# Variants of a minibinder against ribosomal protein uL30

The target is uL30, a protein of the large ribosomal subunit from Roseiflexus castenholzii.

Target sequence: MSKLKITYRKSAIGYSHDQKATIRSLGLRRLNSVVVHDDTPTIRGMIFKVRHLVSVEELPDRDAPADHPGDDMKR

Starting binder, 84 residues: SPEEEDRNEALIEPALEEIVRLVRQGDLRAVRRRIREFARAVSLRVLRRAAMIFRDVAEDRPGDPNFAIAFRLFEEIAREVEAQ

Predicted starting complex, target first:
Amino acid sequence: MSKLKITYRKSAIGYSHDQKATIRSLGLRRLNSVVVHDDTPTIRGMIFKVRHLVSVEELPDRDAPADHPGDDMKR
Amino acid sequence: SPEEEDRNEALIEPALEEIVRLVRQGDLRAVRRRIREFARAVSLRVLRRAAMIFRDVAEDRPGDPNFAIAFRLFEEIAREVEAQ
Repeated sequence: MSKLKITYRKSAIGYSHDQKATIRSLGLRRLNSVVVHDDTPTIRGMIFKVRHLVSVEELPDRDAPADHPGDDMKR
Repeated sequence: SPEEEDRNEALIEPALEEIVRLVRQGDLRAVRRRIREFARAVSLRVLRRAAMIFRDVAEDRPGDPNFAIAFRLFEEIAREVEAQ
């Protein structure tokens, strides 16, 4: 399963209550903190809501450096 | 102490949200007063960090000059605390 690395880049201070709540629900407590979540439609919807406050990096969904789903022990 | 610094850090968000509210109301005397109250409750390190966060808040709102004024008040008060 793919993972998303989310970094809290800009403070939610001065933004809507819903956007502040979204930042908290993602687990982002302080600026420059980083969290990792499963790449799901729910998480993507939350990221979209606060896209001006965070940066997102897609991570490989396996522990090995393989780039293809279902092939863990190969490239 | 680490516990005291964590407590100080927890004060940043509510203080800055209240300051933003006062800036939007145009009540700059209240802004100055609230920044001074915050400055007395936290360490200089936390005060400086809050000022840096508020700089970003103000830079996102260049069309409202009261945000730039509030940031200058933050800097002014931080310098006063540092000089003591």

The site comprises two loop segments of the target, Lys10 to Tyr15 and Arg29 to Leu31, and its helical Lys20. Below, target residues are marked as such, and all others belong to the binder. Each mutant is compared with its parent, the best design up to that point. All structures and outcomes here are computed predictions that no experiment has verified.

## 1. Positions 17 and 64

With aspartate in place of Glu17 and asparagine in place of Asp64, the mutant is probably less likely to bind, by the model. In helix 1, Glu17 forms a salt bridge with target Lys20, hydrogen-bonds to the backbone of target Gly14, and rests against target Ile13 and Lys20. The shorter aspartate keeps the polar links but loses the packing. Loop residue 64 makes no lasting contact in either form.

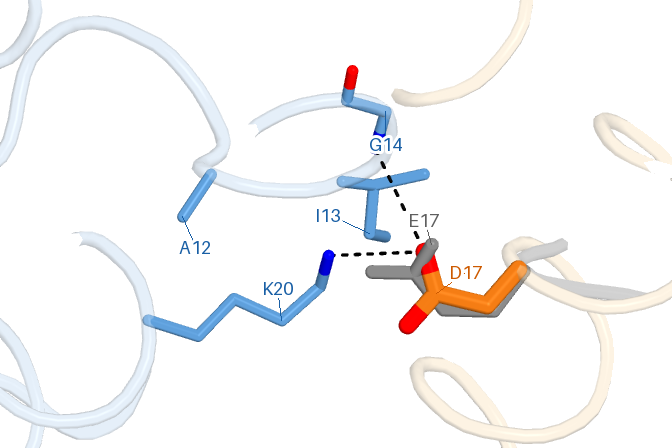
Aspartate (orange, new) in place of Glu17 (gray, old), with target Ala12, Ile13, Gly14 and Lys20 (blue). Only one of the repeated predictions is pictured each time, with dashes for its possible hydrogen bonds; some don't hold up in repeat predictions, and the text doesn't count them.

## 2. Positions 9, 13 and 17

Tryptophan in place of Glu9, alanine in place of Glu13 and tyrosine in place of Glu17 make predicted binding far less likely. In the parent, Glu13 and Glu17 both lie against target Ile13, while Glu9 grazes target Arg30. The mutant cannot be placed reliably, and the effects of these helix 1 mutations cannot be separated.

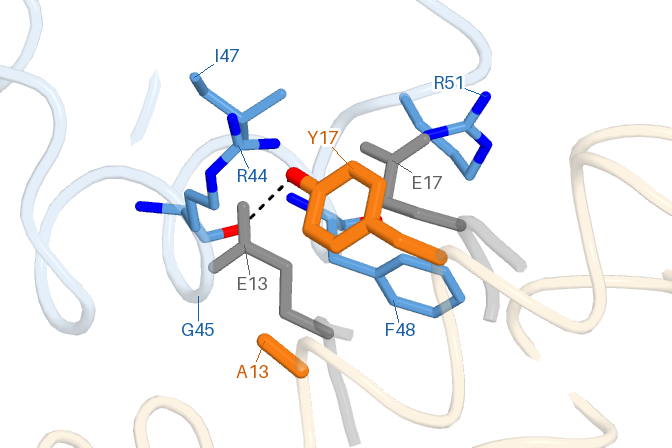
Tyrosine in place of Glu17 and alanine in place of Glu13, with the parent overlaid on the new pose and target Arg44, Phe48 and Arg51.

## 3. Positions 2, 17 and 43

Glutamate in place of both Pro2 and Ser43, with aspartate in place of Glu17, leaves the modelled chance of binding about the same. Asp17 retains target Lys20 but loses target Ile13 and Gly14, and neither new glutamate makes steady contact. New salt bridges, from Glu5 to target Arg30 and Asp6 to target Arg29, may compensate.

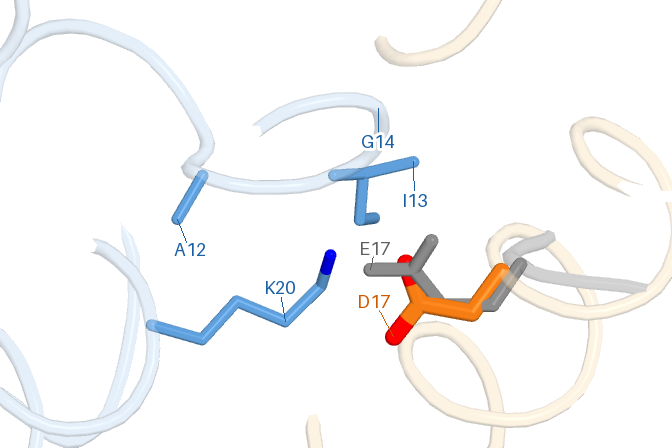
Aspartate in place of Glu17, with target Ala12, Ile13, Gly14 and Lys20.

## 4. Position 17

On its own, aspartate in place of Glu17 makes the design less likely to bind, by the model. No dependable pose emerges. Since the charge is unchanged, glutamate's extra methylene probably helps through reach and packing.

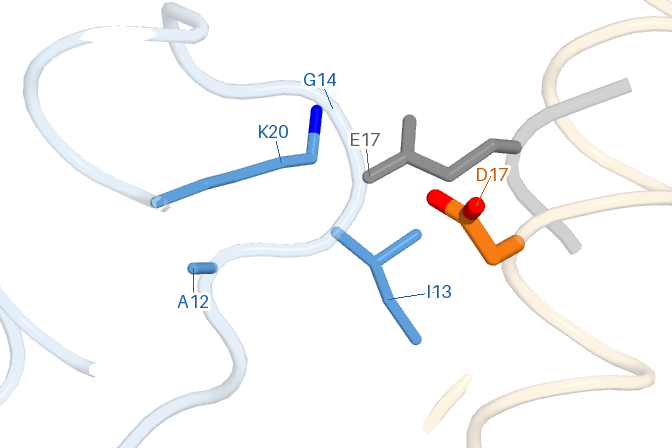
Aspartate in place of Glu17, shown with target Ala12, Ile13, Gly14 and Lys20.

## 5. Positions 17, 21 and 60

Binding is predicted to be much less likely with glutamine in place of Glu17, alanine in place of Arg21 and serine in place of Asp60. In the parent, Asp60 of helix 3 pairs with target Lys10 and hydrogen-bonds to target Tyr15, whereas Arg21 has no steady partner. Removing two acids that face lysines is a plausible cause, though the mutant's pose is uncertain.

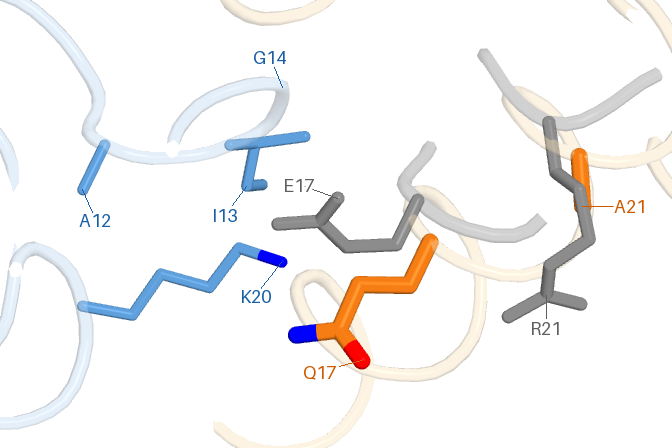
Glutamine in place of Glu17 and alanine in place of Arg21, with target Ile13, Gly14 and Lys20.

## 6. Positions 9, 16 and 17

A mutant with phenylalanine in place of Glu9, glycine in place of Leu16 and aspartate in place of Glu17 is more likely to bind, by the model, and becomes the parent. The contacts do not explain why. Residue 9 still only brushes target Arg30, and Gly16 gives up most of leucine's contact with target Ile13. Asp17 keeps its links to target Ile13, Gly14 and Lys20, but is unfavorable alone, so the gain presumably involves the other mutations.

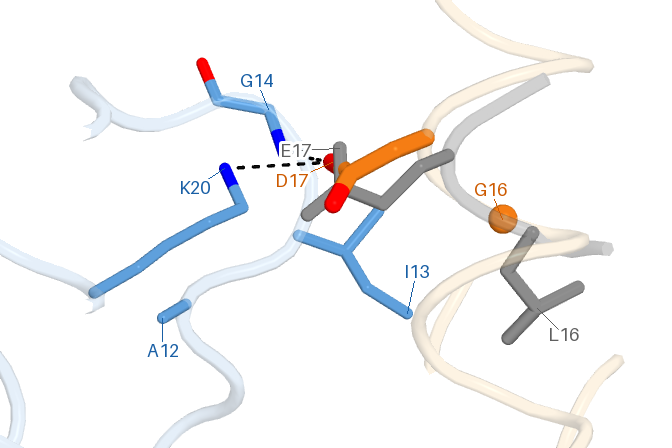
Aspartate in place of Glu17 and glycine in place of Leu16, with target Ile13, Gly14 and Lys20.

## 7. Position 2

Glutamate in place of Pro2 leaves the prediction essentially unchanged and is not kept. Neither residue engages the target from the start of helix 1. Glu5 and Phe9 gain contact with target Arg75, perhaps offset by the like charge of Arg45 nearby.

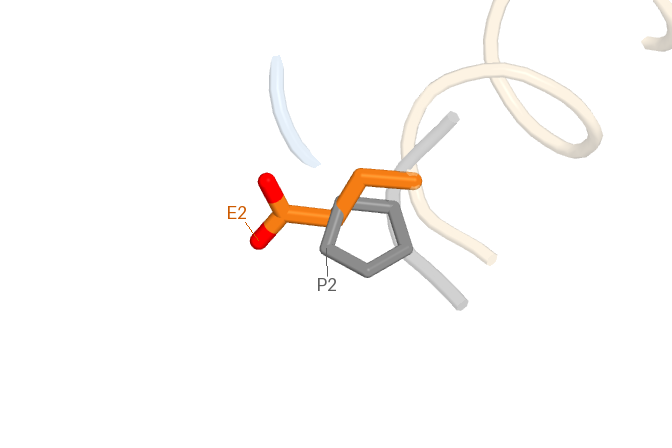
Glutamate in place of Pro2, with the parent overlaid on the new pose and no target residue close enough to draw.

## 8. Positions 15 and 17

Phenylalanine in place of Ala15 and glutamate in place of Asp17 raise the modelled likelihood of binding, and both are carried forward. The restored Glu17 again lies along target Lys20, while residue 15 still has no steady contact. Elsewhere, Phe9 gains target Leu31 and Glu13 loses target Ile13. The result fits a preference for the longer acid, although Phe15 may contribute.

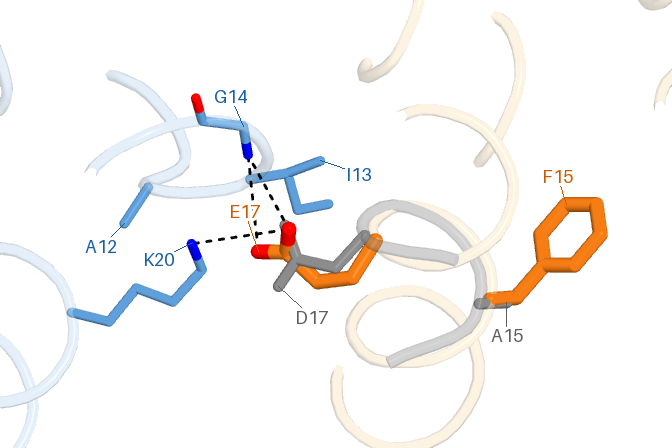
Glutamate in place of Asp17 and phenylalanine in place of Ala15, with target Ile13, Gly14 and Lys20.

## 9. Positions 12, 17 and 60

With asparagine in place of Ile12, tryptophan in place of Glu17 and threonine in place of Asp60, the model finds binding far less likely. It offers no trustworthy pose. Ile12 only skims target Ile13 in the parent, so losing the acidic partners of target Lys20 and Lys10 seems the likelier cause.

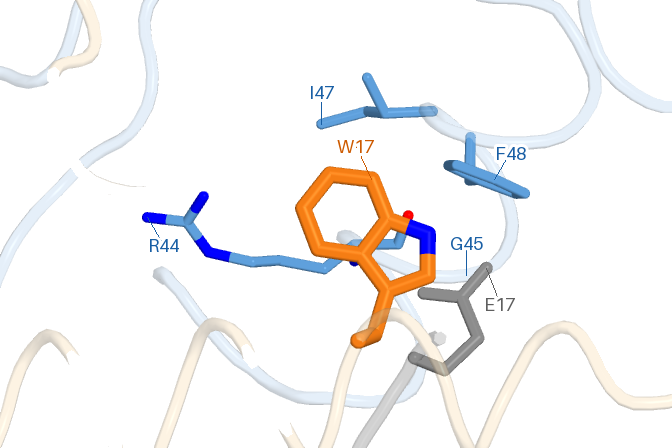
Tryptophan in place of Glu17, with the parent overlaid on the new pose and target Arg44, Gly45, Ile47 and Phe48.

## 10. Positions 12, 17 and 61

Methionine in place of both Ile12 and Glu17, with tyrosine in place of Arg61, sharply lowers the predicted chance of binding. In the parent, Glu17 and the loop residue Arg61 both hydrogen-bond to the backbone of target Gly14. The mutant's placement is unresolved, but it may lose this hold along with the salt bridge to target Lys20.

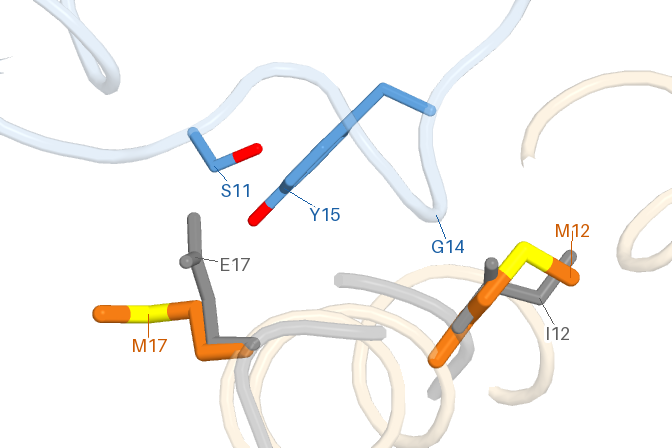
Methionine in place of Glu17 and Ile12, with the parent overlaid on the new pose and target Ser11, Gly14 and Tyr15.

## 11. Position 9

Valine in place of Phe9 is slightly more likely to bind, by the model, and is retained. The phenylalanine ring touches target Tyr8, Arg29, Arg30 and Leu31. Valine meets only target Arg30, which Glu5 now also contacts. A compact side chain may let helix 1 settle against this arginine.

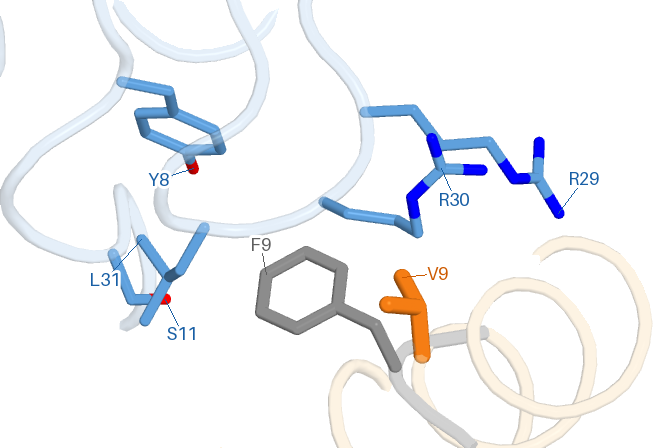
Valine in place of Phe9, with target Tyr8, Arg29, Arg30 and Leu31.

## 12. Position 56

Glutamine in place of Asp56 makes predicted binding a little more likely and joins the parent. From helix 3, aspartate scarcely reaches target Lys10, whereas glutamine lies against it. The longer, neutral side chain may suit a lysine whose charge Asp60 already matches.

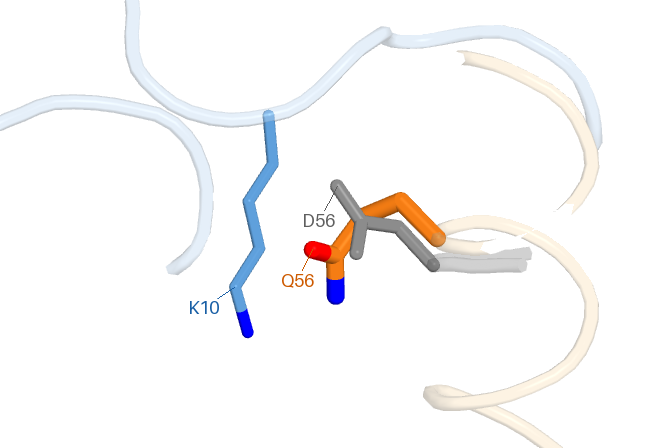
Glutamine in place of Asp56, with target Lys10.

## 13. Position 2

In the current parent, glutamate in place of Pro2 makes binding far less likely, by the model. Proline's faint contact with target Arg30 disappears. Val9 also loses target Arg30, and Val20 and Arg24 lose target Gly14, while Glu13 gains hydrogen bonds to target Tyr8 and Ser11. Helix 1 appears to shift. The same mutation is neutral in mutant 7, so its effect seems to depend on the surrounding sequence.

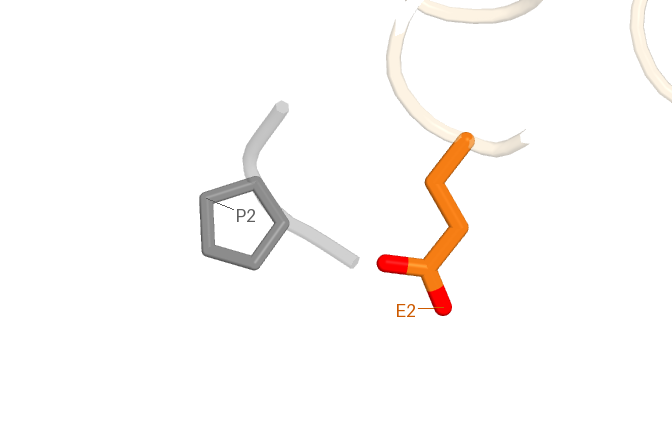
Glutamate in place of Pro2, with the parent superposed on the new pose and no target residue within drawing range.

## 14. Positions 2, 12 and 61

Tyrosine in place of Pro2, valine in place of Ile12 and methionine in place of Arg61 give a mutant predicted to be much less likely to bind. Methionine cannot supply arginine's side-chain hydrogen bond and hardly meets target Gly14. Residues 2 and 9 lose touch with target Arg30, while residue 12 remains marginal. Either loss could matter.

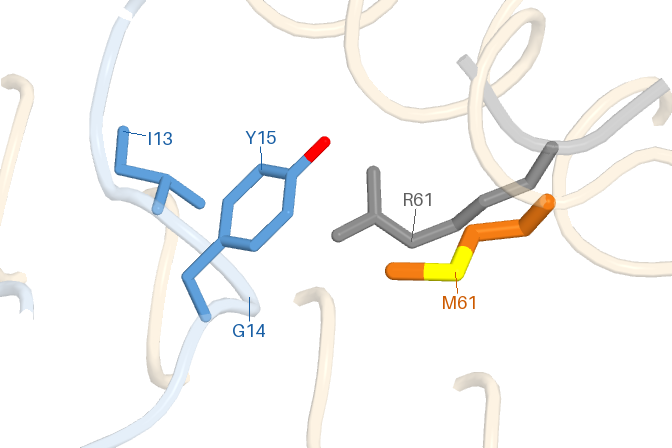
Methionine in place of Arg61, with target Ile13, Gly14 and Tyr15.

## 15. Position 57

With tyrosine in place of Val57, the modelled likelihood of binding falls steeply. Valine, in helix 3, sits against target Ile13. Tyrosine instead contacts target Gly14 and Tyr15, hydrogen-bonding to the glycine backbone. Arg61 loses its hold on that glycine and Glu17 its packing against target Lys20, suggesting that the ring crowds out better interactions.

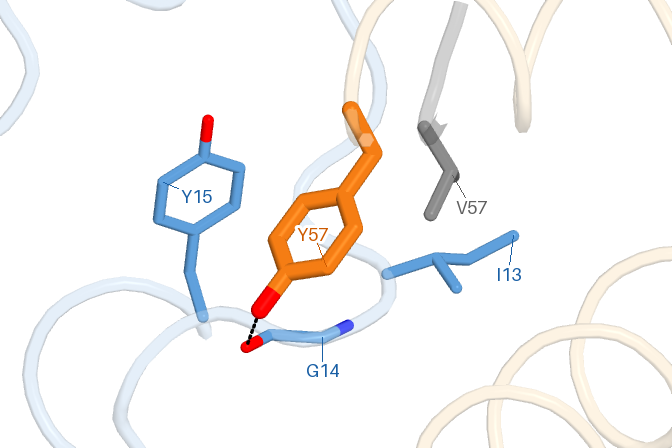
Tyrosine in place of Val57, with target Ile13, Gly14 and Tyr15.

## 16. Positions 9 and 54

Phenylalanine in place of Val9 and methionine in place of Phe54 leave the design less likely to bind, by the model. Phe9 adds target Tyr8 and Leu31 to the contact with target Arg30, but Arg61 no longer rests on target Gly14. The direction agrees with mutant 11, although residue 54, without steady contact in either form, could act through the binder's fold.

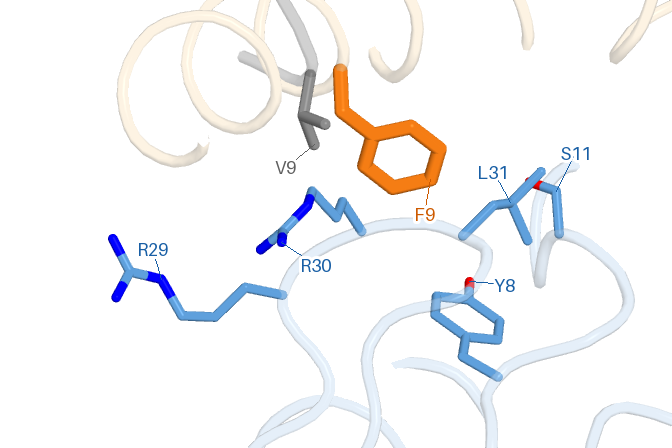
Phenylalanine in place of Val9, with target Tyr8, Arg30 and Leu31.

## 17. Position 56

Glutamate in place of Gln56 makes predicted binding far less likely. Packing against target Lys10 gives way to glancing contacts with target Arg9, Lys10 and Ser11, and new contacts by Asp6 and Glu13 do not make up for it. Both acids fare worse than glutamine here, which suggests that the neutral amide matters and length alone is insufficient.

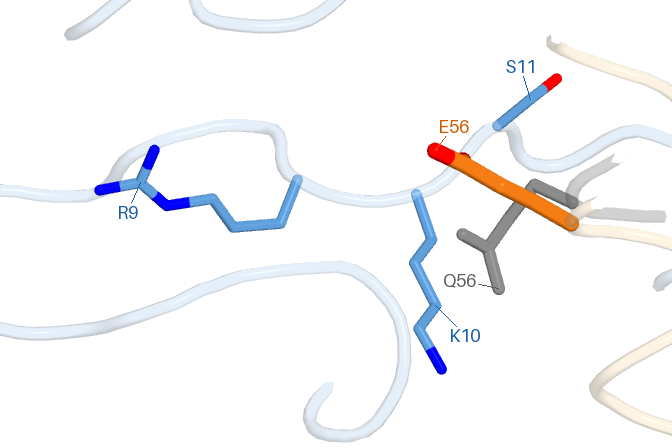
Glutamate in place of Gln56, with target Arg9, Lys10 and Ser11.

## The final design and the target's preferences

The best design is mutant 12, which the model finds far more likely to bind than the start. It has valine in place of Glu9, phenylalanine in place of Ala15, glycine in place of Leu16 and glutamine in place of Asp56. Its interface is predicted with moderate confidence.

Final sequence: SPEEEDRNVALIEPFGEEIVRLVRQGDLRAVRRRIREFARAVSLRVLRRAAMIFRQVAEDRPGDPNFAIAFRLFEEIAREVEAQ

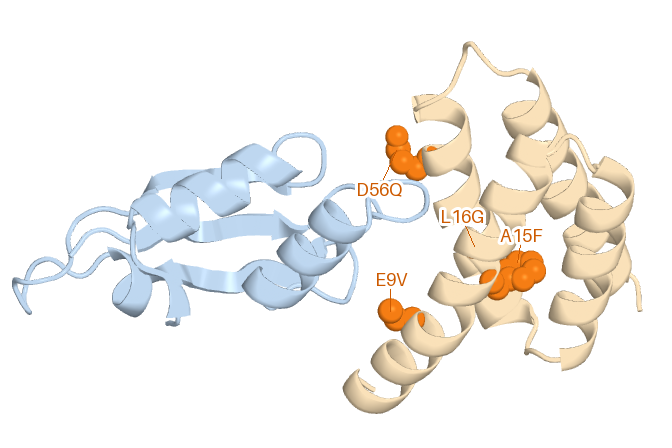
The final complex, with the target pale blue, the binder pale orange and side chains that differ from the start as orange spheres.

The predictions favor a binder that surrounds target Ile13 and Gly14 and sets acids against the nearby basic residues. Glu17 is the best-supported choice, reaching target Ile13, Gly14 and Lys20 at once. Asp60 meets target Lys10 and Tyr15, and Arg61 bonds to the backbone of target Gly14, though neither is mutated alone. Val20 and Arg24 also contact that glycine, while Glu5 and Asp6 meet target Arg30.

Around these, the model prefers modest, uncharged side chains: Val9 at target Arg30, Gln56 at target Lys10 and Val57 at target Ile13, alongside the unvaried Ile53 at target Leu31. It disfavors replacing Glu17, an acid at position 56, tyrosine at 57 and, mildly, phenylalanine at 9. Even the peripheral Pro2 is safer kept. Neither extra contacts nor extra negative charge reliably improves predicted binding to this basic site.